The target is a Pseudomonas response regulator, or possibly one domain of it, and the binder is a nanobody (VHH).

Target sequence: MIHKSSRILIADEQHFFRLRIERVLNQLGYHRIAPVQSITELRRLVDYAYAPFDILILNEKFSNQNSFAPLAFCLDSPQILSALIYGSEKLVAGSVIRCGKVSICDATFVDRAELQWIISSTDNSIPVQDTVRYPY

Starting nanobody sequence: QVQLQESGGGLVQPGGSLRLSCAASGSISSINIMGWYRQTPGNQRELVATITSVGLPFYADSLKGRFTISRENAENTVYLQMNSLKPEDTAIYYCKYWKILGLYNILSYWGQGTQVTVSS

Folding the sequences together gives this model.
Amino acid sequence: MIHKSSRILIADEQHFFRLRIERVLNQLGYHRIAPVQSITELRRLVDYAYAPFDILILNEKFSNQNSFAPLAFCLDSPQILSALIYGSEKLVAGSVIRCGKVSICDATFVDRAELQWIISSTDNSIPVQDTVRYPY
Amino acid sequence: QVQLQESGGGLVQPGGSLRLSCAASGSISSINIMGWYRQTPGNQRELVATITSVGLPFYADSLKGRFTISRENAENTVYLQMNSLKPEDTAIYYCKYWKILGLYNILSYWGQGTQVTVSS
Repeated sequence: MIHKSSRILIADEQHFFRLRIERVLNQLGYHRIAPVQSITELRRLVDYAYAPFDILILNEKFSNQNSFAPLAFCLDSPQILSALIYGSEKLVAGSVIRCGKVSICDATFVDRAELQWIISSTDNSIPVQDTVRYPY
Repeated sequence: QVQLQESGGGLVQPGGSLRLSCAASGSISSINIMGWYRQTPGNQRELVATITSVGLPFYADSLKGRFTISRENAENTVYLQMNSLKPEDTAIYYCKYWKILGLYNILSYWGQGTQVTVSS
């Protein structure tokens, strides 16, 4: 179950997108939010956390460092309990790929629907699935 | 419980091409991710590319355009097509398999590595 004290990271290099996601999360009652603009900052927060982060919301284009790949980072980070990677331009429109605790979608920016979906996904017993097609 | 067998490495001239293969066997999961890392002496392994079981690829930014990851699910095999090779691409290339058994149950496995040498 995701509760209102959940710890949420938002990783996007663009300030506008971080602010937009934070505002929607605030409207949904989530206030423990850490916006992150760089991979160095993200790694530091994750590596030195006392407790895991409940949700990481991550732009696929976050960081252009050679060694960073969003999917592998999320899968290999035990301090991240769930993740949404958005902006994946290679997906069929309206589809979501689920790789365990990581969801990948084509949305170019994240709105209430995507945020509500990821929150409900981390709060349930949904079986592991390759592909989920959500309604348009 | 998952065994990975890499092949396709070797010596190549700058500008040449190689195709790496990695076959996974053993207790294969239907939901999995396969990928390639590379390592030079004295450095940590660095990601090259990953591909999901539905064929969605992710690349390290600097390698996009020269390297292509693909997979054949019937054979549980991942490929890395490496074109326009440079001496800087010289490394041991490792296959990685993420076995996804549940929301929080993710196991990973590594291959033994295959050497790629691009002579200057």

The starting design covers a site that includes a helical stretch of the target (Leu71, Ala72, Leu75 and Asp76), the strand residues Ile97, Cys99 and Ile104, and surrounding loops. Numbering runs sequentially along each chain and follows no antibody scheme. All structures and outcomes are computational predictions for the binding interface, not measurements. Each variant adds one substitution to the running best, initially the starting design, and is compared with it.

The first variant is p.Trp98His, in the binder's CDR3, where tryptophan packs against target Ala72, Leu75 and Asp76 and hydrogen-bonds to Asp76. Predicted affinity for the target decreases sharply. The variant cannot be placed reliably, so its contacts are unknown. Histidine can also donate a hydrogen bond, but its smaller, more polar ring probably cannot cover the helix as the indole does.

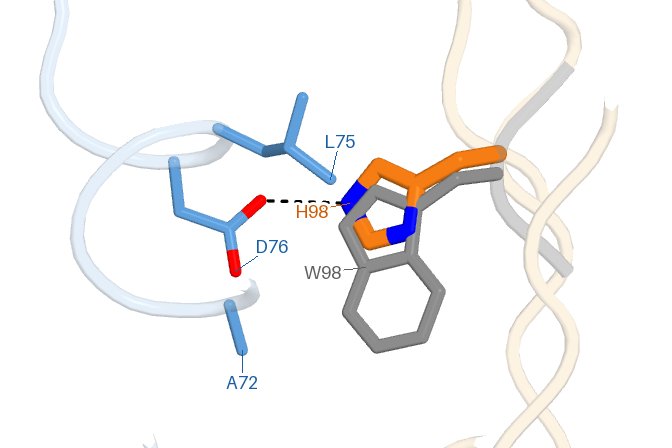
The p.Trp98His substitution beside target Ala72, Leu75 and Asp76, with the old side chain in gray, the new one in orange and target residues in blue. In every panel, a dashed line is a polar contact in that particular model; the text follows the consensus of the predictions, so the two can differ.

In CDR1, p.Ser30Asn replaces a serine that only grazes target Asp130. The likely reading is no real difference in predicted affinity. Asparagine makes no consistent contact with the target, which suggests that this position lies at the margin of the interface, where one small polar residue serves as well as another.

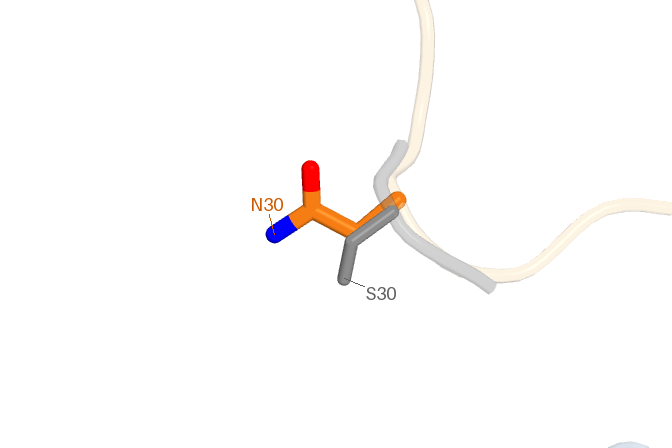
The p.Ser30Asn substitution, with no target residue near enough to be drawn.

The p.Leu56Arg substitution alters a CDR2 leucine that rests against target Lys90, Leu91, Ile97 and Ile104. In modelled binding, this makes the binder far inferior to the running best. No dependable binding mode emerges. Arginine would bring a positive charge onto a mostly hydrophobic patch bordered by a lysine, and both desolvation and repulsion could count against it.

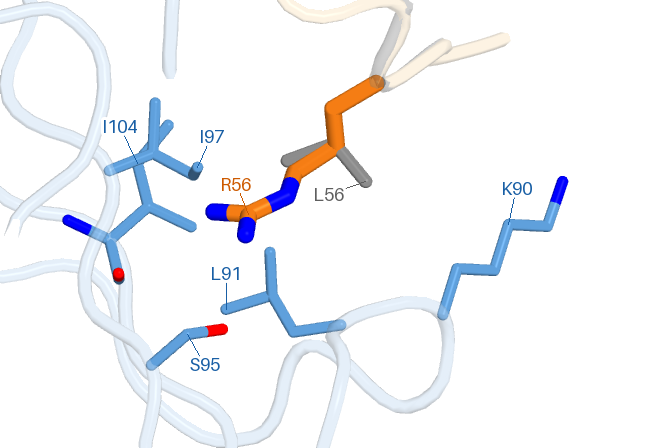
The p.Leu56Arg variant laid onto the earlier design's pose, with target Lys90, Leu91, Ser95, Ile97 and Ile104.

With p.Ile33Val, a methyl group is removed from a CDR1 residue that contacts target Leu71, Leu75 and Cys99. Predicted binding is improved, and the variant becomes the running best. Valine touches the same residues, so the contacts do not explain the gain. The shorter side chain may fit this nonpolar surface with less crowding.

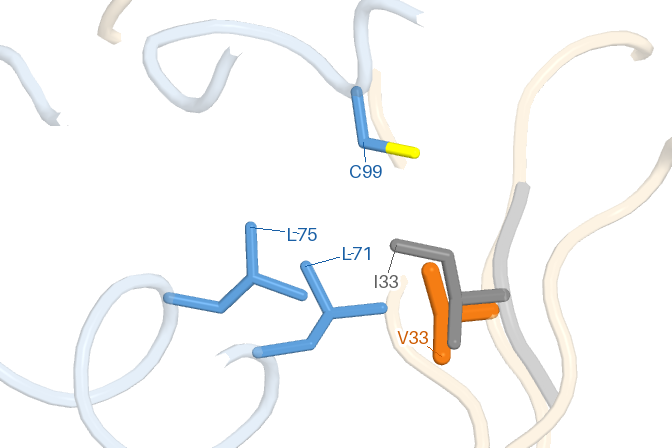
The p.Ile33Val substitution with target Leu71, Leu75 and Cys99.

On the Val33 background, p.Leu56Ile rearranges the branching of the CDR2 leucine, which here packs against target Leu91, Ile97 and Ile104. As a result, computed affinity is neither gained nor lost, and leucine stays. Isoleucine keeps only the Leu91 contact. Set beside the arginine result, this suggests that nonpolar character matters more here than exact shape.

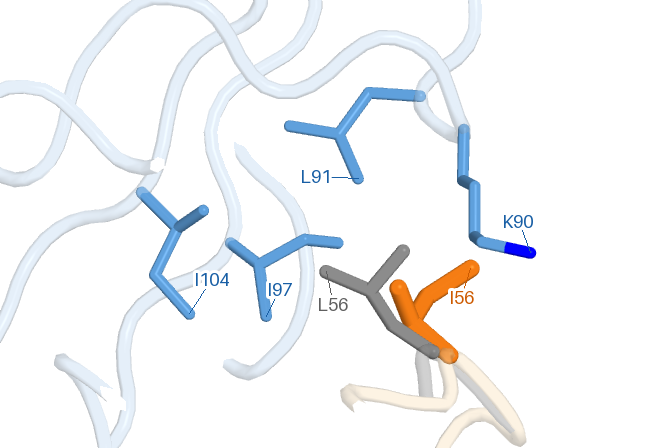
The p.Leu56Ile substitution with target Lys90, Leu91, Ile97 and Ile104.

The p.Lys96Ala substitution truncates the CDR3 lysine that forms a salt bridge with target Asp76. It is predicted to impair binding severely. The variant has no well-defined position on the target. Alanine offers neither the charge nor the reach of lysine, and it plausibly leaves Asp76 without a counter-charge beside the binder's Trp98.

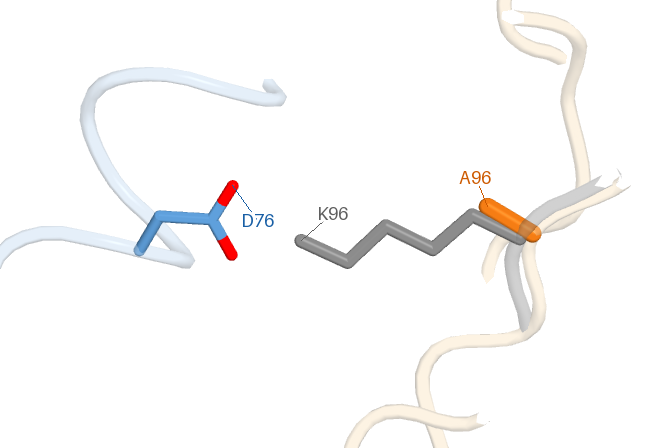
The p.Lys96Ala variant laid onto the earlier design's pose, with target Asp76.

Further along CDR3, p.Leu103Ser replaces a leucine that lies against target Gly100, Asn124 and Val128 and shares a backbone-to-backbone hydrogen bond with target Lys101. The variant's predicted affinity is maintained, and it is not carried forward. Serine touches Lys101, but the hydrogen bond and the other contacts disappear. These loop interactions apparently contribute little on balance.

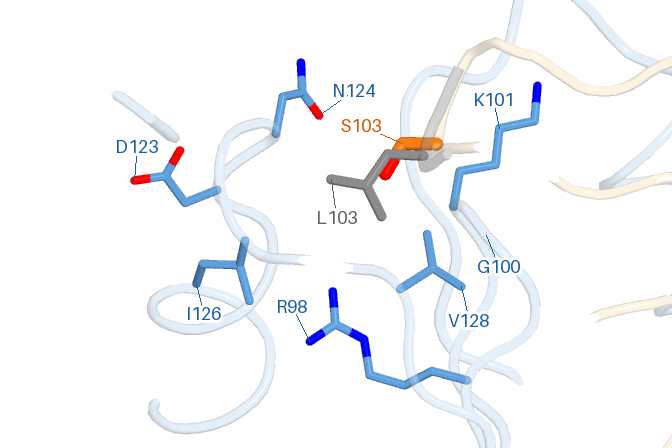
The p.Leu103Ser substitution with target Arg98, Gly100, Lys101, Asp123, Asn124, Ile126 and Val128.

The p.Tyr104Trp substitution enlarges the neighboring CDR3 residue, a tyrosine in contact with target Leu81 and Asn124. The prediction reads as no real change in affinity. Tryptophan packs against target Leu81 and Lys101 and hydrogen-bonds to the Leu81 backbone, while the Asn124 contact is lost. The new bond may merely replace one that the backbone would otherwise make with water.

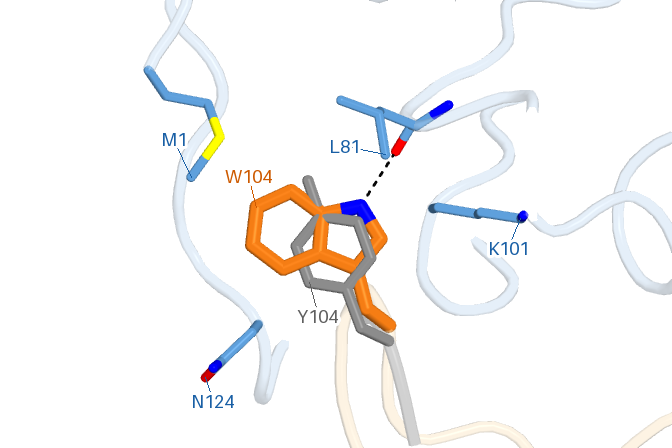
The p.Tyr104Trp substitution with target Met1, Leu81, Lys101 and Asn124.

At the same position, p.Tyr104Phe removes the hydroxyl from the tyrosine that touches target Leu81 and Asn124. In expected binding, this leaves the binder on par with the running best, which keeps its tyrosine. Phenylalanine contacts Leu81 alone, so the hydroxyl and the Asn124 contact both seem dispensable.

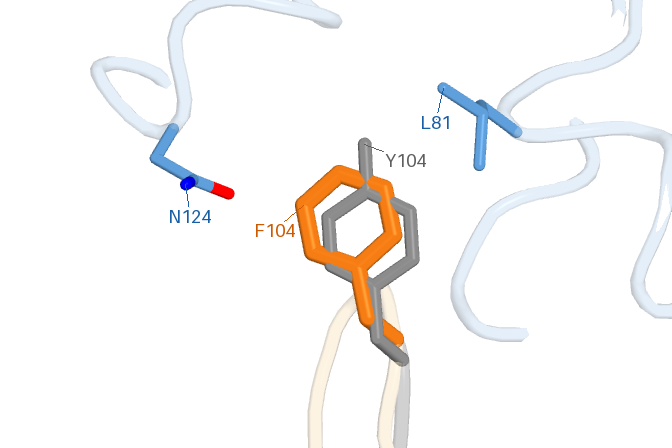
The p.Tyr104Phe substitution with target Leu81 and Asn124.

In CDR2, p.Pro57Ala replaces a proline that leans on target Lys90. Modelled binding is preserved, and the running best is unchanged. Alanine only brushes Lys90, while elsewhere binder Tyr104 picks up a contact with target Lys101. Neither the proline's packing nor its restraint on the backbone appears essential.

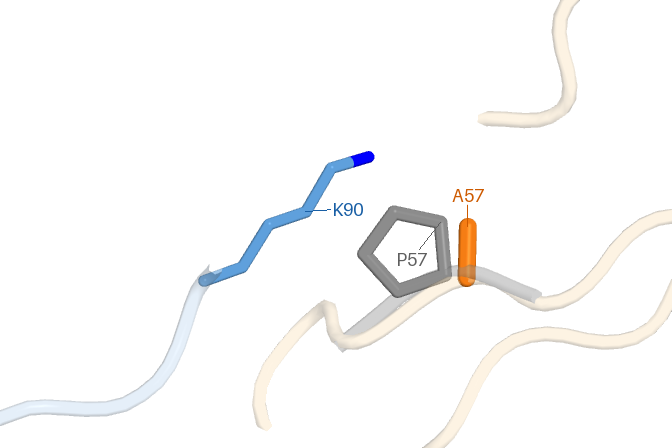
The p.Pro57Ala substitution with target Lys90.

The p.Ile31Thr substitution puts a smaller, polar residue in place of a CDR1 isoleucine that lies along target Val128, Gln129 and Asp130. Predicted affinity neither rises nor falls appreciably as a result. Threonine retains only the Val128 contact, implying that hydrophobic coverage of this largely polar loop is worth little.

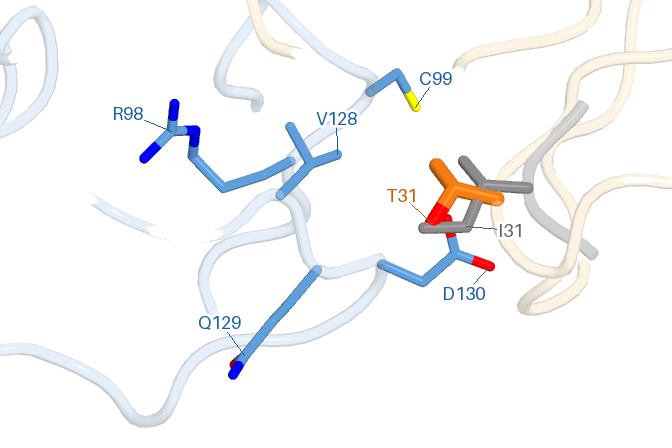
The p.Ile31Thr substitution with target Arg98, Cys99, Val128, Gln129 and Asp130.

A longer polar residue enters with p.Ile31Gln, again replacing the isoleucine that meets target Val128, Gln129 and Asp130. It probably makes no difference to predicted binding, and isoleucine is kept. Glutamine hydrogen-bonds to target Asp130 and to the backbone of target Arg98 and Gly100, and binder Tyr104 gains contact with target Lys101. The new bonds may only offset the lost packing and the cost of desolvating the amide.

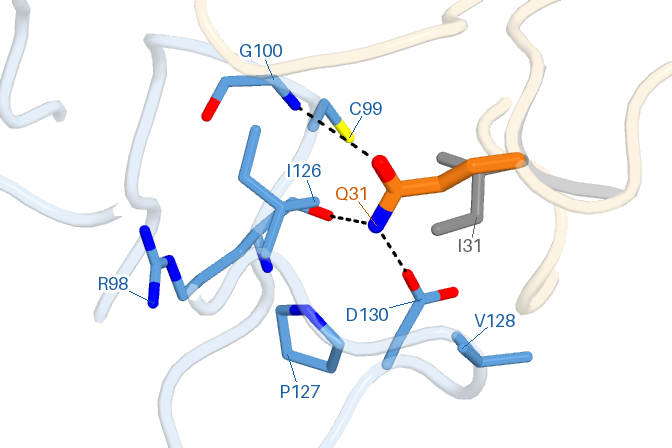
The p.Ile31Gln substitution with target Arg98, Cys99, Gly100, Ile126, Pro127, Val128 and Asp130.

The p.Tyr104Arg substitution introduces a charge in place of the CDR3 tyrosine that contacts target Leu81 and Asn124. The variant's computed affinity increases, and it becomes the running best, carrying Val33 and Arg104. Arginine packs against Leu81 and hydrogen-bonds to its backbone, and binder Ile31 gains contact with target Pro127. Tryptophan also bonds to that backbone without benefit, so the bond alone does not explain the result. A charged, flexible donor may form it more favorably or be better solvated at this edge of the site.

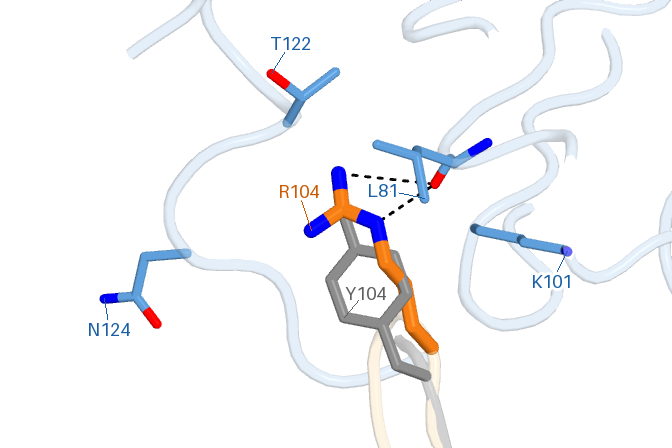
The p.Tyr104Arg substitution with target Leu81, Lys101, Thr122 and Asn124.

On this background, p.Leu56Val shortens the CDR2 leucine, which contacts target Lys90, Leu91, Ile97 and Ile104. The likely reading is unchanged predicted affinity, and leucine remains. Valine still reaches Leu91 and Ile97, while binder Ile31 loses its contact with target Pro127. As with isoleucine, partial coverage of the patch by an aliphatic side chain seems sufficient.

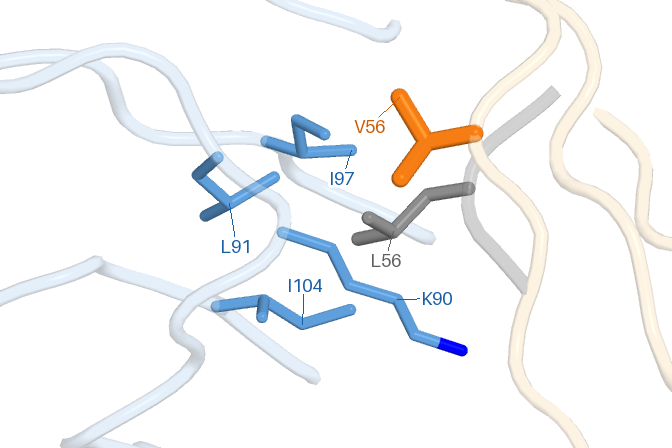
The p.Leu56Val substitution with target Lys90, Leu91, Ile97 and Ile104.

The p.Phe58Trp substitution enlarges a CDR2 ring that packs against target Glu60, Leu71 and Ile104. In modelled binding, it makes the binder superior to the running best, and it is carried forward. Tryptophan lies against different target residues, Phe68 and Ala69, and binder Ile106 gains contact with target Leu75. The contact between binder Ile31 and target Pro127 is lost, as are hydrogen bonds from binder Tyr37 to target Asp76 and from binder Glu46 to target Ser67. The broader ring may pack well enough on this nonpolar part of the loop to outweigh those losses, although the accompanying shifts make the cause uncertain.

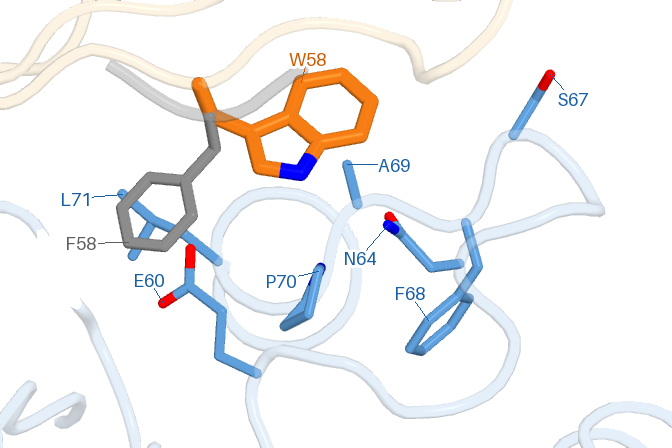
The p.Phe58Trp substitution with target Glu60, Asn64, Ser67, Phe68, Ala69, Pro70 and Leu71.

With p.Trp98Ile, an aliphatic residue replaces the CDR3 tryptophan that covers target Ala72, Leu75 and Asp76 and hydrogen-bonds to Asp76. Predicted binding is greatly impaired. Isoleucine touches only Leu75 and cannot donate the bond. Binder Val33 also loses contact with target Leu75 and Cys99, and new contacts of binder Ala60 with target Asn66 and binder Ile100 with target Leu75 do not compensate. Taken with the histidine result, this suggests that neither a small polar ring nor hydrophobicity alone can stand in for the indole.

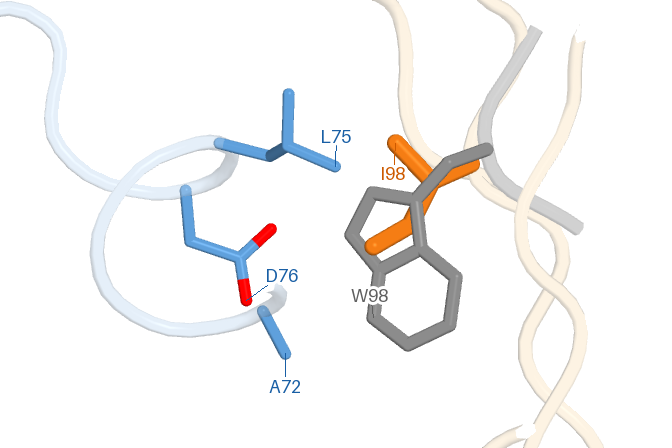
The p.Trp98Ile substitution with target Ala72, Leu75 and Asp76.

In CDR2, p.Thr52Glu replaces a threonine that sits against target Cys99. As a result, predicted affinity is lost, though less than with the substitutions for binder Trp98, and threonine stays. Glutamate reaches target Leu71 as well as Cys99 but forms no salt bridge or hydrogen bond with the target. The likely cost is an unpaired carboxylate against a nonpolar surface.

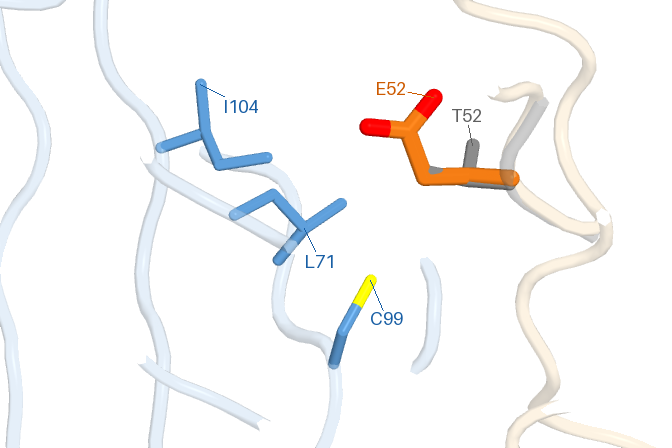
The p.Thr52Glu substitution with target Leu71, Cys99 and Ile104.

The best design overall combines p.Ile33Val, p.Tyr104Arg and p.Phe58Trp. It is predicted to bind far better than the starting design, and its interface is modelled with confidence.

Final nanobody sequence: QVQLQESGGGLVQPGGSLRLSCAASGSISSINVMGWYRQTPGNQRELVATITSVGLPWYADSLKGRFTISRENAENTVYLQMNSLKPEDTAIYYCKYWKILGLRNILSYWGQGTQVTVSS

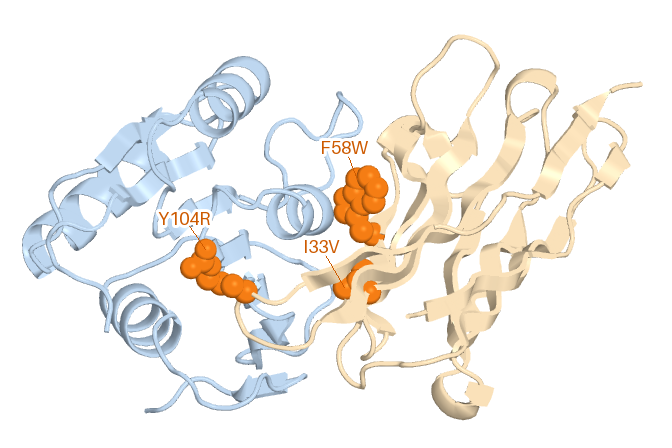
The whole final complex, with the target in pale blue, the binder in pale orange and the side chains that differ from the start as orange spheres.

The predictions favor a binder anchored on the target helix around Leu75 and Asp76, with tryptophan at binder position 98 supplying broad packing and a hydrogen bond, and lysine at 96 supplying a salt bridge. They favor valine over isoleucine at binder position 33, facing target Leu71, Leu75 and Cys99, and an aliphatic residue at 56, where leucine, isoleucine and valine all suit the patch around target Leu91 and Ile97. Tryptophan is preferred at binder position 58, beside target Phe68 and Ala69, and arginine at 104, beside target Leu81. Binder positions 30, 31, 57 and 103 tolerate the substitutions tried, and extra hydrogen bonds alone do not ensure a predicted gain. The changes to avoid are shrinking Trp98, removing the Lys96 side chain, and placing charge against the target's nonpolar surface, as with arginine at binder position 56 or glutamate at 52.